The site on this STAS domain-containing protein from Pseudomonadota posed a problem of mixed chemistry. A helix and its neighbouring loops presented leucines, valines and prolines right beside arginines, aspartates and a glutamine, so the binder, an antibody Fv, had to cover nonpolar surface while accommodating charged and polar groups. All structures and binding outcomes here came from prediction, and none was measured.

Target: MLVLPATVGISDARDVLRLLKQALVREPADQLVIDAGGLHDFDSSVLAVLLECRRLAQASGRSFAMRSPPSRLSQLARLHGVQELLGLNGEPAASVAPA

Starting Fv: VH: QVQLVQSGAEVKKPGASVKVSCKASGYTFTSYEIHWVRQAPGQGLEWVGWIVAENGKTFYAQKFRGRVTMTRDTSISTAYMELSRLRSDDTAVYYCARYDFRGVFKNSPFDPWGRGTLVTVSS VL: QAVLTQPPSVSGAPGQRVTISCTGSSSNIGDYLSVHWYQQLPGTAPKLLIYENNKRPSGVPDRFSGSKSGTSASLAITGLQAEDEADYYCQSEDLDTSEYVFGGGTQLTVL

Computed backbone of the complex, before any changes:
């Protein structure tokens, strides 16, 4: 599982992607999981990073999944028409009342 | 105790190949990478490449691509580096070192190092 | 040749303070990457001295310290002792090449 940093914007997306590529080569799992739970400051460049990670996972015969995407990320993906490719086409996260 | 024990010194002719071994003990070999670093006499450290012990994936410095092959045998906790088409400027001490890949945004140090294997290439 | 630039030599008297610089670029000394330092005593393998910019492994005395600022890092040695005479290397990763990179090394002489 690969964890996104808190910030991914146009000025650092290239460096973030390069580090994620190195981690992808090392990852032993059949599914590449990107955890976005800590991501809070981003622009549309994060979508380019994620789409490239998905492409590289596919090229190595792996599935791709997102974990804990902030709702703004899902909304941004829908705006750019890539929500299905990234697995972000679900309904807005609903609070489940604690038992 | 964590240690890396390397094979003994080698003397080779130009054009030959050499294979250096690095046996790990005192830790779970498959949880780490092995990196190879060389040092020509009187010179600094030069990174050669890495191998992931668990899955055997490798990445080599551009300078060595096409000449270096890294492998491992998990049943004996041993990593190997083979360098082919040797030339005199490949004369160096070749170190193995353990690397813990723990996170995307946090490069780890090399710790520990093997004692090194001197490879001498002379005509 | 070396991706990270270190002075080729530094010297100091016993008890003095010396520093060793390590200069790179944003692709190898930047926000996402740590700098590590190794000590190499004559005839021996390198040994981890400072990791993650400023942390000391067990057994390394507190007179060794490290820092990182911008695209540069520094190793400081206070209370200089004869046994500190060695070569010192900084090390990081280069994001442009995905390679691991060392400084050219600094020979420390204790006068």
């Amino acid at each position: 599982m690969l964890v996104l940093p808190a910030t991914v914007g146009i000025s650092d997306a290239r460096d973030v992607l390069r580090l994620l590529k190195q981690a992808l080569v090392r990852e032993p799992a059949d599914q590449l999981v990107i955890d976005a739970g800590g991501l809070h400051d981003f622009d549309s460049s994060v979508l380019a990073v994620l789409l490239e990670c998905r492409r590289l996972a596919q090229a190595s015969g792996r599935s791709f999944a997102m974990r804990s995407p902030p709702s703004r990320l899902s909304q941004l993906a829908r705006l750019h028409g890539v929500q299905e490719l990234l697995g972000l086409n679900g309904e807005p996260a609903a609070s489940v009342a604690p038992a | 105790q964590v240690q890396l024990v390397q094979s003994g010194a080698e003397v080779k002719k130009p054009g030959a190949s050499v294979k250096v071994s690095c046996k790990a003990s005192g830790y779970t070999f498959t949880s780490y990478e092995i990196h190879w670093v060389r040092q020509a006499p009187g010179q600094g450290l030069e990174w050669v490449g890495w191998i992931v012990a668990e899955n055997g994936k490798t990445f080599y410095a551009q300078k060595f691509r096409g000449r270096v092959t890294m492998t491992r045998d998990t049943s004996i906790s041993t990593a190997y580096m083979e360098l082919s088409r040797l030339r005199s400027d490949d004369t160096a001490v070749y170190y193995c070192a353990r690397y813990d890949f723990r996170g995307v945004f946090k490069n780890s140090p090399f710790d520990p190092w093997g004692r090194g294997t001197l490879v001498t290439v002379s005509s | 040749q070396a991706v990270l630039t270190q002075p080729p030599s530094v010297s100091g008297a016993p008890g003095q303070r010396v520093t060793i610089s390590c200069t790179g670029s944003s692709s190898n000394i930047g926000d996402y990457l740590s700098v590590h330092w190794y000590q190499q005593l004559p005839g021996t393998a390198p040994k981890l001295l400072i990791y993650e910019n400023n942390k000391r492994p067990s057994g390394v005395p507190d007179r060794f310290s490290g820092s990182k600022s911008g695209t540069s890092a520094s190793l400081a040695i206070t209370g200089l002792q004869a046994e500190d005479e060695a070569d010192y290397y900084c090390q990081s990763e280069d994001l442009d090449t995905s390679e691991y990179v060392f400084g050219g090394g600094t020979q420390l002489t204790v006068l």

H: and L: mark the binder's heavy and light chains, each numbered sequentially, and unprefixed residues belong to the target. Each round was built on and compared with the reference, the best design up to that point.

## Round 1: L:S98A

L:S98, in CDR-L3, lay against Q22 and hydrogen-bonded to it. Its mutation to alanine was predicted to be neutral, and the starting design remained the reference. Alanine still touched Q22, suggesting that the hydroxyl's bond contributed little net binding.

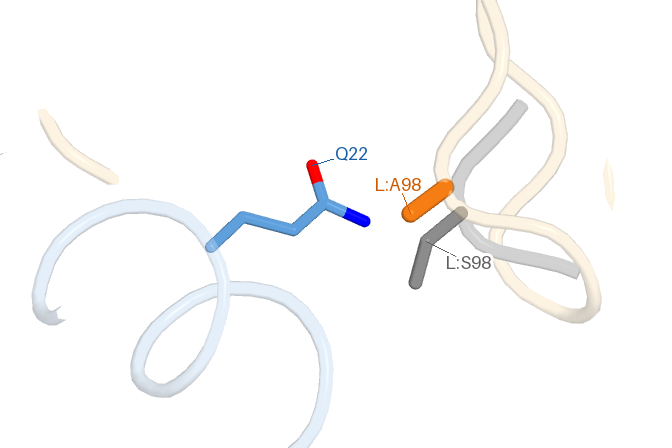
L:S98A beside Q22, with the old side chain in gray, the new one in orange and the target in blue. Throughout, dashed lines are the polar contacts of just the one model drawn; the description keeps to bonds found in a majority of the models.

## Round 2: H:N55I and L:L95I

H:N55 in CDR-H2 only grazed R26, E27 and P28, while L:L95 in CDR-L3 rested on D15, R18 and L19. With isoleucine at both positions, computed binding went up, and this became the reference.

H:I55 settled against P28, and L:I95 kept the leucine's partners. Elsewhere, L:Y32 gained contact with P5 and a hydrogen bond to the T7 backbone, while L:E93 lost its bond to Q22. A nonpolar partner for the proline ring plausibly helped, but neither mutation was tested alone.

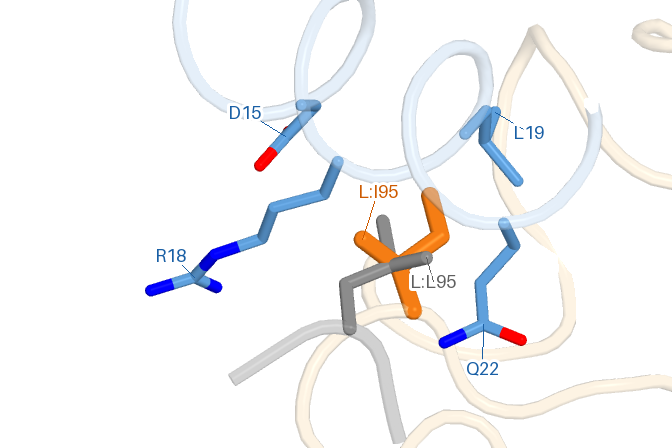
L:L95I with D15, R18, L19 and Q22.

## Round 3: H:V104F, L:Y32N and L:E93V

H:V104 in CDR-H3 contacted L2, L19, L20 and A23. L:Y32 in CDR-L1 covered P5, D12, V16 and L19 and hydrogen-bonded to D12 and the T7 backbone, whereas L:E93 in CDR-L3 merely brushed L19. Predicted affinity fell sharply, and the mutations were dropped.

Phenylalanine and asparagine made only faint contacts, and valine held none consistently. Too much bulk at H:104 and the missing ring at L:32 could each have spoiled the fit over the nonpolar patch.

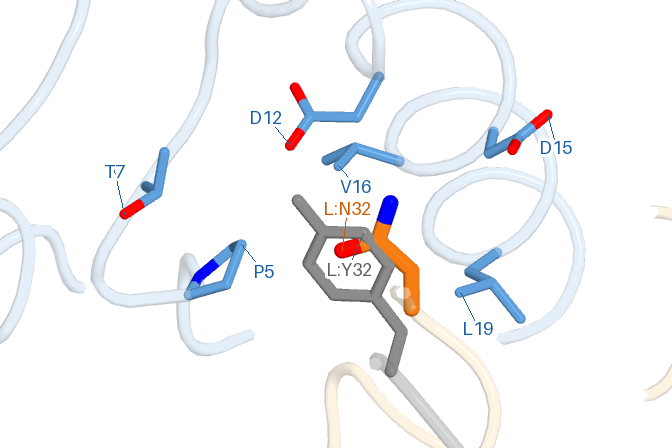
L:Y32N with P5, T7, D12, D15, V16 and L19.

## Round 4: H:E54A, H:F105L and L:S98D

H:E54 in CDR-H2 leaned on P28, H:F105 in CDR-H3 spanned V3, L4, P5, V16, L19 and L20, and L:S98 bonded to Q22. The variant came out behind in the prediction and was set aside.

Alanine scarcely reached P28, and leucine retained only P5, L19 and L20. L:D98 kept the Q22 bond and added a salt bridge to R18, with further hydrogen bonds forming nearby. The lost packing probably outweighed these polar gains.

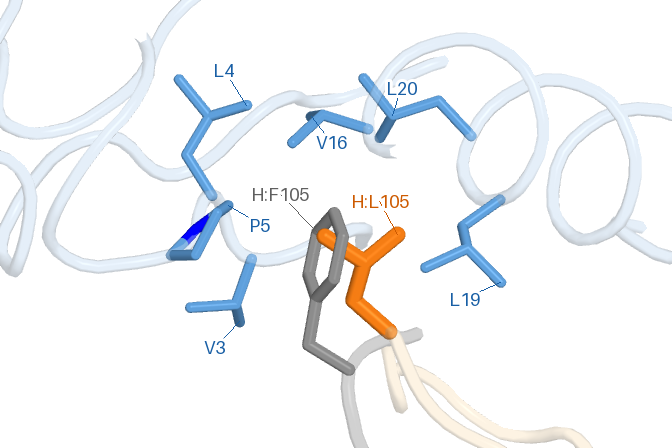
H:F105L with V3, L4, P5, V16, L19 and L20.

## Round 5: L:L33Y and L:I95D

L:L33 in CDR-L1 lightly touched L19, and L:I95 sat against D15, R18 and L19. The pair was predicted to be strongly deleterious, so the reference stood. The Fv could not be placed reliably on the target, leaving no new contacts to interpret. A carboxylate beside D15 and nonpolar L19 may have been costly, as may the larger tyrosine.

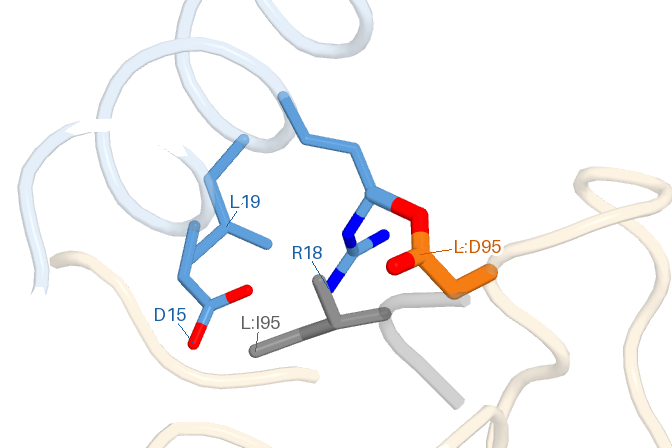
L:I95D with D15, R18 and L19.

## Round 6: H:W50E

The indole of H:W50, in CDR-H2, lay against R26. With glutamate there, computed binding went down steeply, and tryptophan was retained.

Glutamate formed a salt bridge with R26, and H:F59 met V25, but L:Y100 lost its hydrogen bond to R26 and L:S98 its packing against Q22. R26 already had a counter-charge in H:E33, so another acid probably offered less than the aromatic surface it replaced.

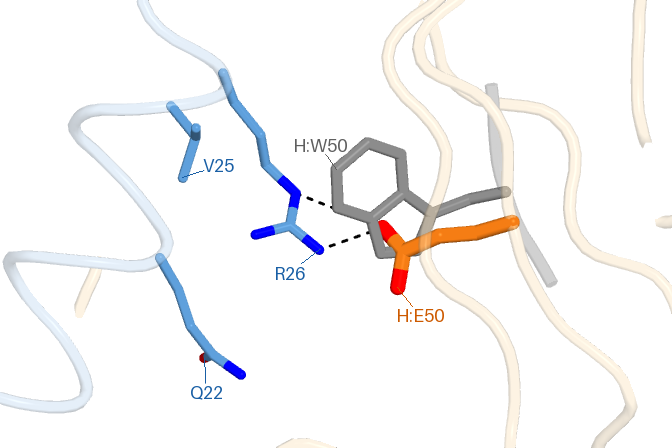
H:W50E with Q22, V25 and R26.

## Round 7: H:W50D

The same tryptophan beside R26 was changed to aspartate. Predicted affinity fell, though less than with glutamate, and the reference was unchanged.

Aspartate also paired with R26, at the expense of the same light-chain contacts. H:F59 now reached R26 as well as V25, and L:E93 bonded to Q22, which perhaps softened the loss. With either acid, a new salt bridge apparently failed to compensate for the ring.

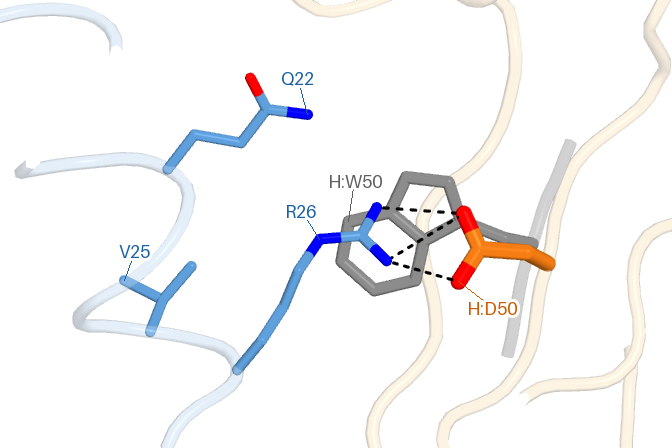
H:W50D with Q22, V25 and R26.

## Round 8: H:E54W

H:E54, which rested on P28, became tryptophan. This design came out behind in the prediction and was discarded. Tryptophan also touched P28 and found no other partner, so the contacts did not explain the decline.

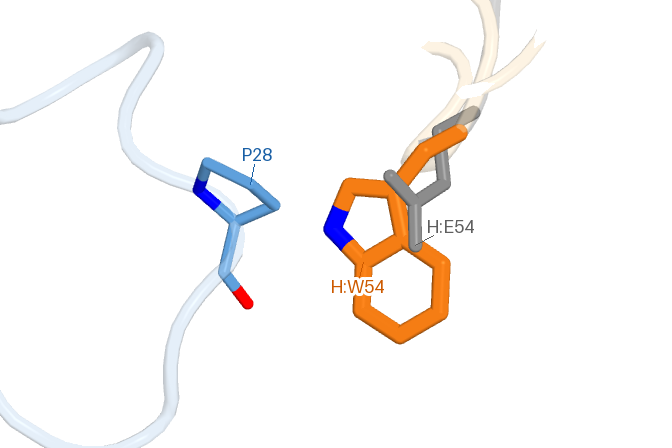
H:E54W beside P28.

## Round 9: H:V52Q and H:Y99D

H:V52 in CDR-H2 pressed against R26, which H:Y99 in CDR-H3 only skimmed. Computed binding went down by a wide margin, and neither mutation was kept.

Glutamine made only glancing contact with R26 and P28, and aspartate formed no salt bridge, although L:Y100 gained packing against R26. The polar replacements may have loosened the arginine's surroundings or disturbed the loops themselves.

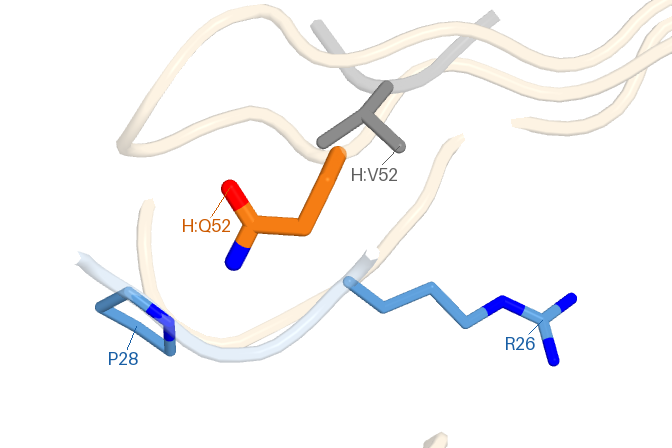
H:V52Q with R26 and P28.

## Round 10: H:N107Q

H:N107 in CDR-H3 had no lasting contact with the target. Lengthening it to glutamine was predicted to be beneficial, and the mutation entered the reference. Glutamine just grazed L19, too little to explain the gain; an indirect effect on the loop was one possibility.

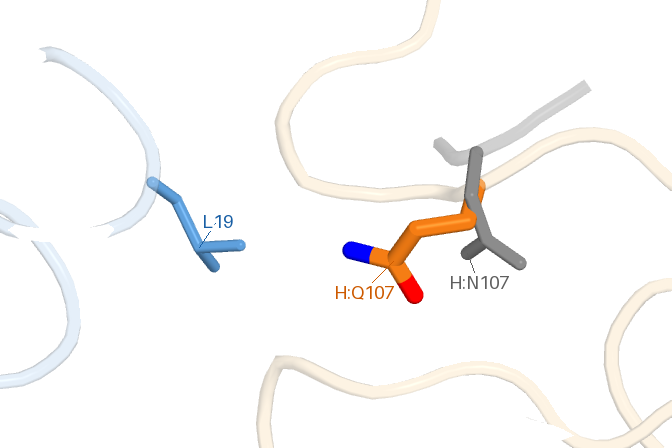
H:N107Q near L19.

## Round 11: L:I95Y, L:D96Q and L:Y100Q

Within CDR-L3, L:I95 contacted D15, R18 and L19, L:D96 formed a salt bridge with R18, and L:Y100 hydrogen-bonded to R26. The variant came out far behind in the prediction and went no further.

L:Y95 bonded to D15 and kept L19 but lost R18. L:Q96 hardly reached R18, and L:Q100 disengaged from the target. Losing the polar links to these arginines was a likely cause, though the individual effects could not be separated.

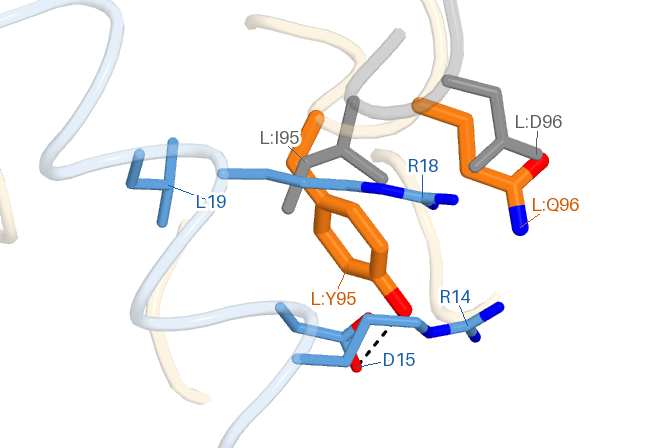
L:I95Y and L:D96Q with R14, D15, R18 and L19.

## Round 12: H:W50D, H:V52Y and H:Q107V

H:W50 and H:V52 both lay against R26, and H:Q107 brushed L19. Predicted affinity fell heavily, leaving the reference in place. No trustworthy bound arrangement emerged. H:W50D had already been unfavorable alone and probably contributed, while the roles of the other mutations remained unknown.

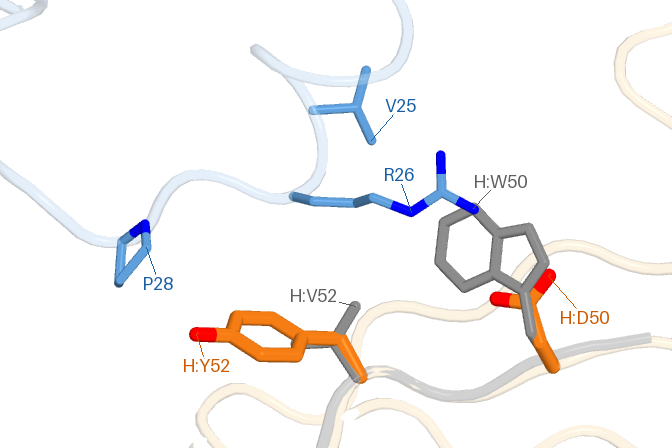
H:W50D and H:V52Y, superimposed on the reference's pose, with V25, R26 and P28.

## Round 13: L:Y32F, L:E93Q and L:S98A

L:Y32 covered P5, D12, V16 and L19 and bonded to D12 and the T7 backbone. L:E93 faintly touched L19 and Q22, and L:S98 bonded to Q22. Predicted affinity rose, and all three mutations were carried forward.

Phenylalanine gave up the hydrogen bonds but kept the ring's packing and added D15. L:Q93 bonded to Q22, against which L:A98 still rested, while L:D31 came close to the similarly charged D12. The ring at L:32 thus seemed to matter more than its hydroxyl, and a neutral amide may have suited Q22. Only L:S98A had been tried alone, without effect in an earlier background, so the credit belonged to the set.

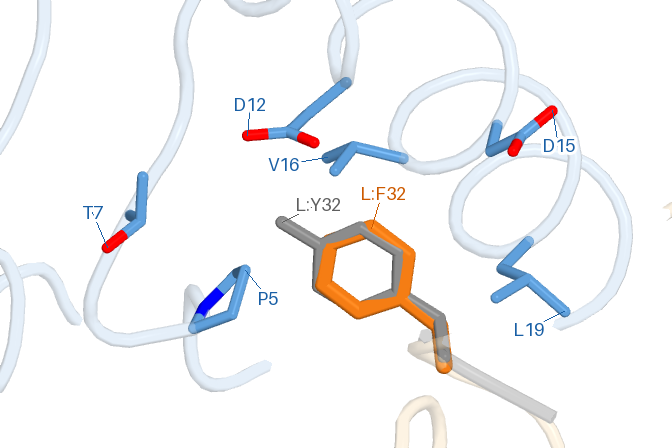
L:Y32F with P5, T7, D12, D15, V16 and L19.

## Round 14: H:V104I

H:V104, then touching L19, L20 and A23, was enlarged to isoleucine. Computed binding stayed about level, and valine was kept. Isoleucine gained L2 but lost L20, apparently an even exchange of nonpolar contact.

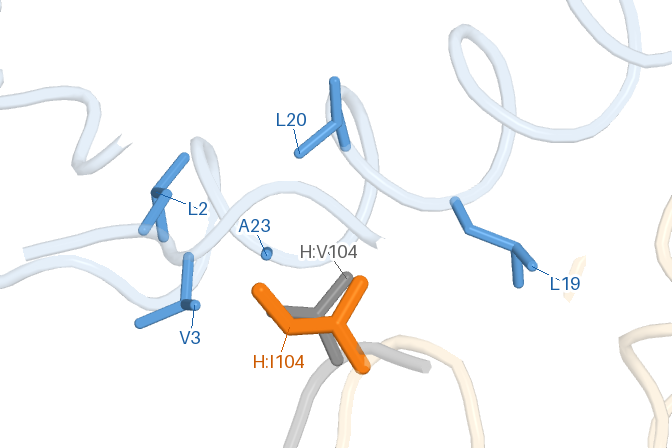
H:V104I with L2, V3, L19, L20 and A23.

## Round 15: H:K57W

H:K57 in CDR-H2 lay alongside V25. Tryptophan there was predicted to be deleterious and was not adopted. It touched V25 and R26, and H:W50 also gained V25, so the contacts gave no clear reason for the loss.

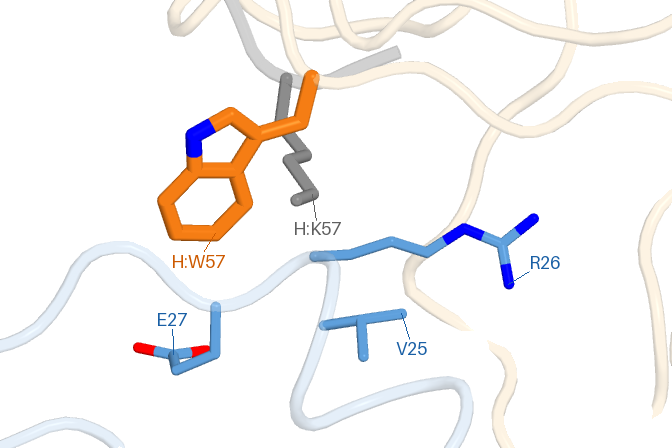
H:K57W with V25, R26 and E27.

## Round 16: L:I95V

L:I95, against D15, R18 and L19, was shortened to valine. Predicted affinity was essentially unchanged, and isoleucine stayed. Valine reached the same partners, although L:F32 lost L19, suggesting that a smaller branched side chain sufficed here.

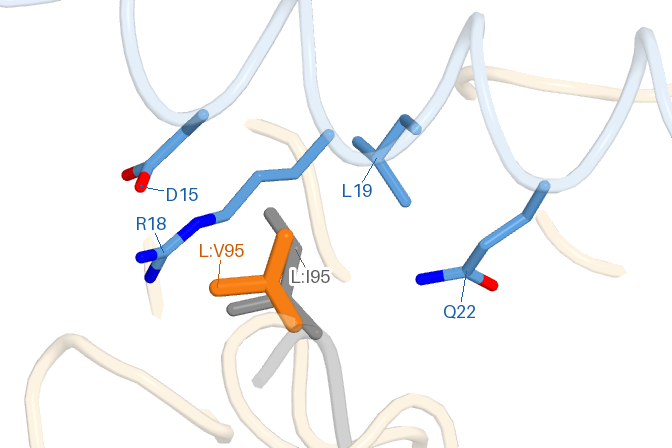
L:I95V with D15, R18, L19 and Q22.

## The resulting design

The best design was the one from round 13, carrying H:N55I, H:N107Q, L:Y32F, L:E93Q, L:L95I and L:S98A. It came out far ahead of the start in the prediction, with a confidently modelled interface.

Final Fv: VH: QVQLVQSGAEVKKPGASVKVSCKASGYTFTSYEIHWVRQAPGQGLEWVGWIVAEIGKTFYAQKFRGRVTMTRDTSISTAYMELSRLRSDDTAVYYCARYDFRGVFKQSPFDPWGRGTLVTVSS VL: QAVLTQPPSVSGAPGQRVTISCTGSSSNIGDFLSVHWYQQLPGTAPKLLIYENNKRPSGVPDRFSGSKSGTSASLAITGLQAEDEADYYCQSQDIDTAEYVFGGGTQLTVL

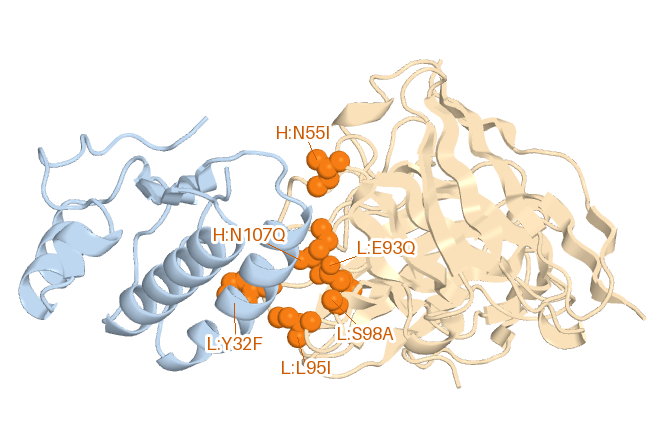
The final complex, with the target in pale blue, the binder in pale orange and side chains that differ from the start as orange spheres.

## What the predictions favored

Over the nonpolar patch of P5, V16, L19, L20 and A23, the predictions favored aromatic rings at H:105 and L:32 and compact aliphatic side chains at H:104 and L:95, where valine and isoleucine were interchangeable. Around R26, they favored tryptophan at H:50, accompanied by valine at H:52, phenylalanine at H:101, the H:E33 salt bridge and the L:Y100 hydrogen bond.

The preferred design also offered an acid at L:96 to R14 and R18, an amide at L:93 to Q22, and isoleucine at H:55 to P28. Glutamine at H:107 was the only predicted gain traced to a single mutation.

The predictions argued against acids at H:50 and tryptophan at H:54 or H:57. Less certainly, because the mutations came in groups, they disfavored removing the rings at H:105, L:32 or L:100, neutralizing L:96, and putting bulky or polar residues at H:52 or L:95 or an aromatic one at H:104. No variant that gained a salt bridge while giving up aromatic packing improved computed binding.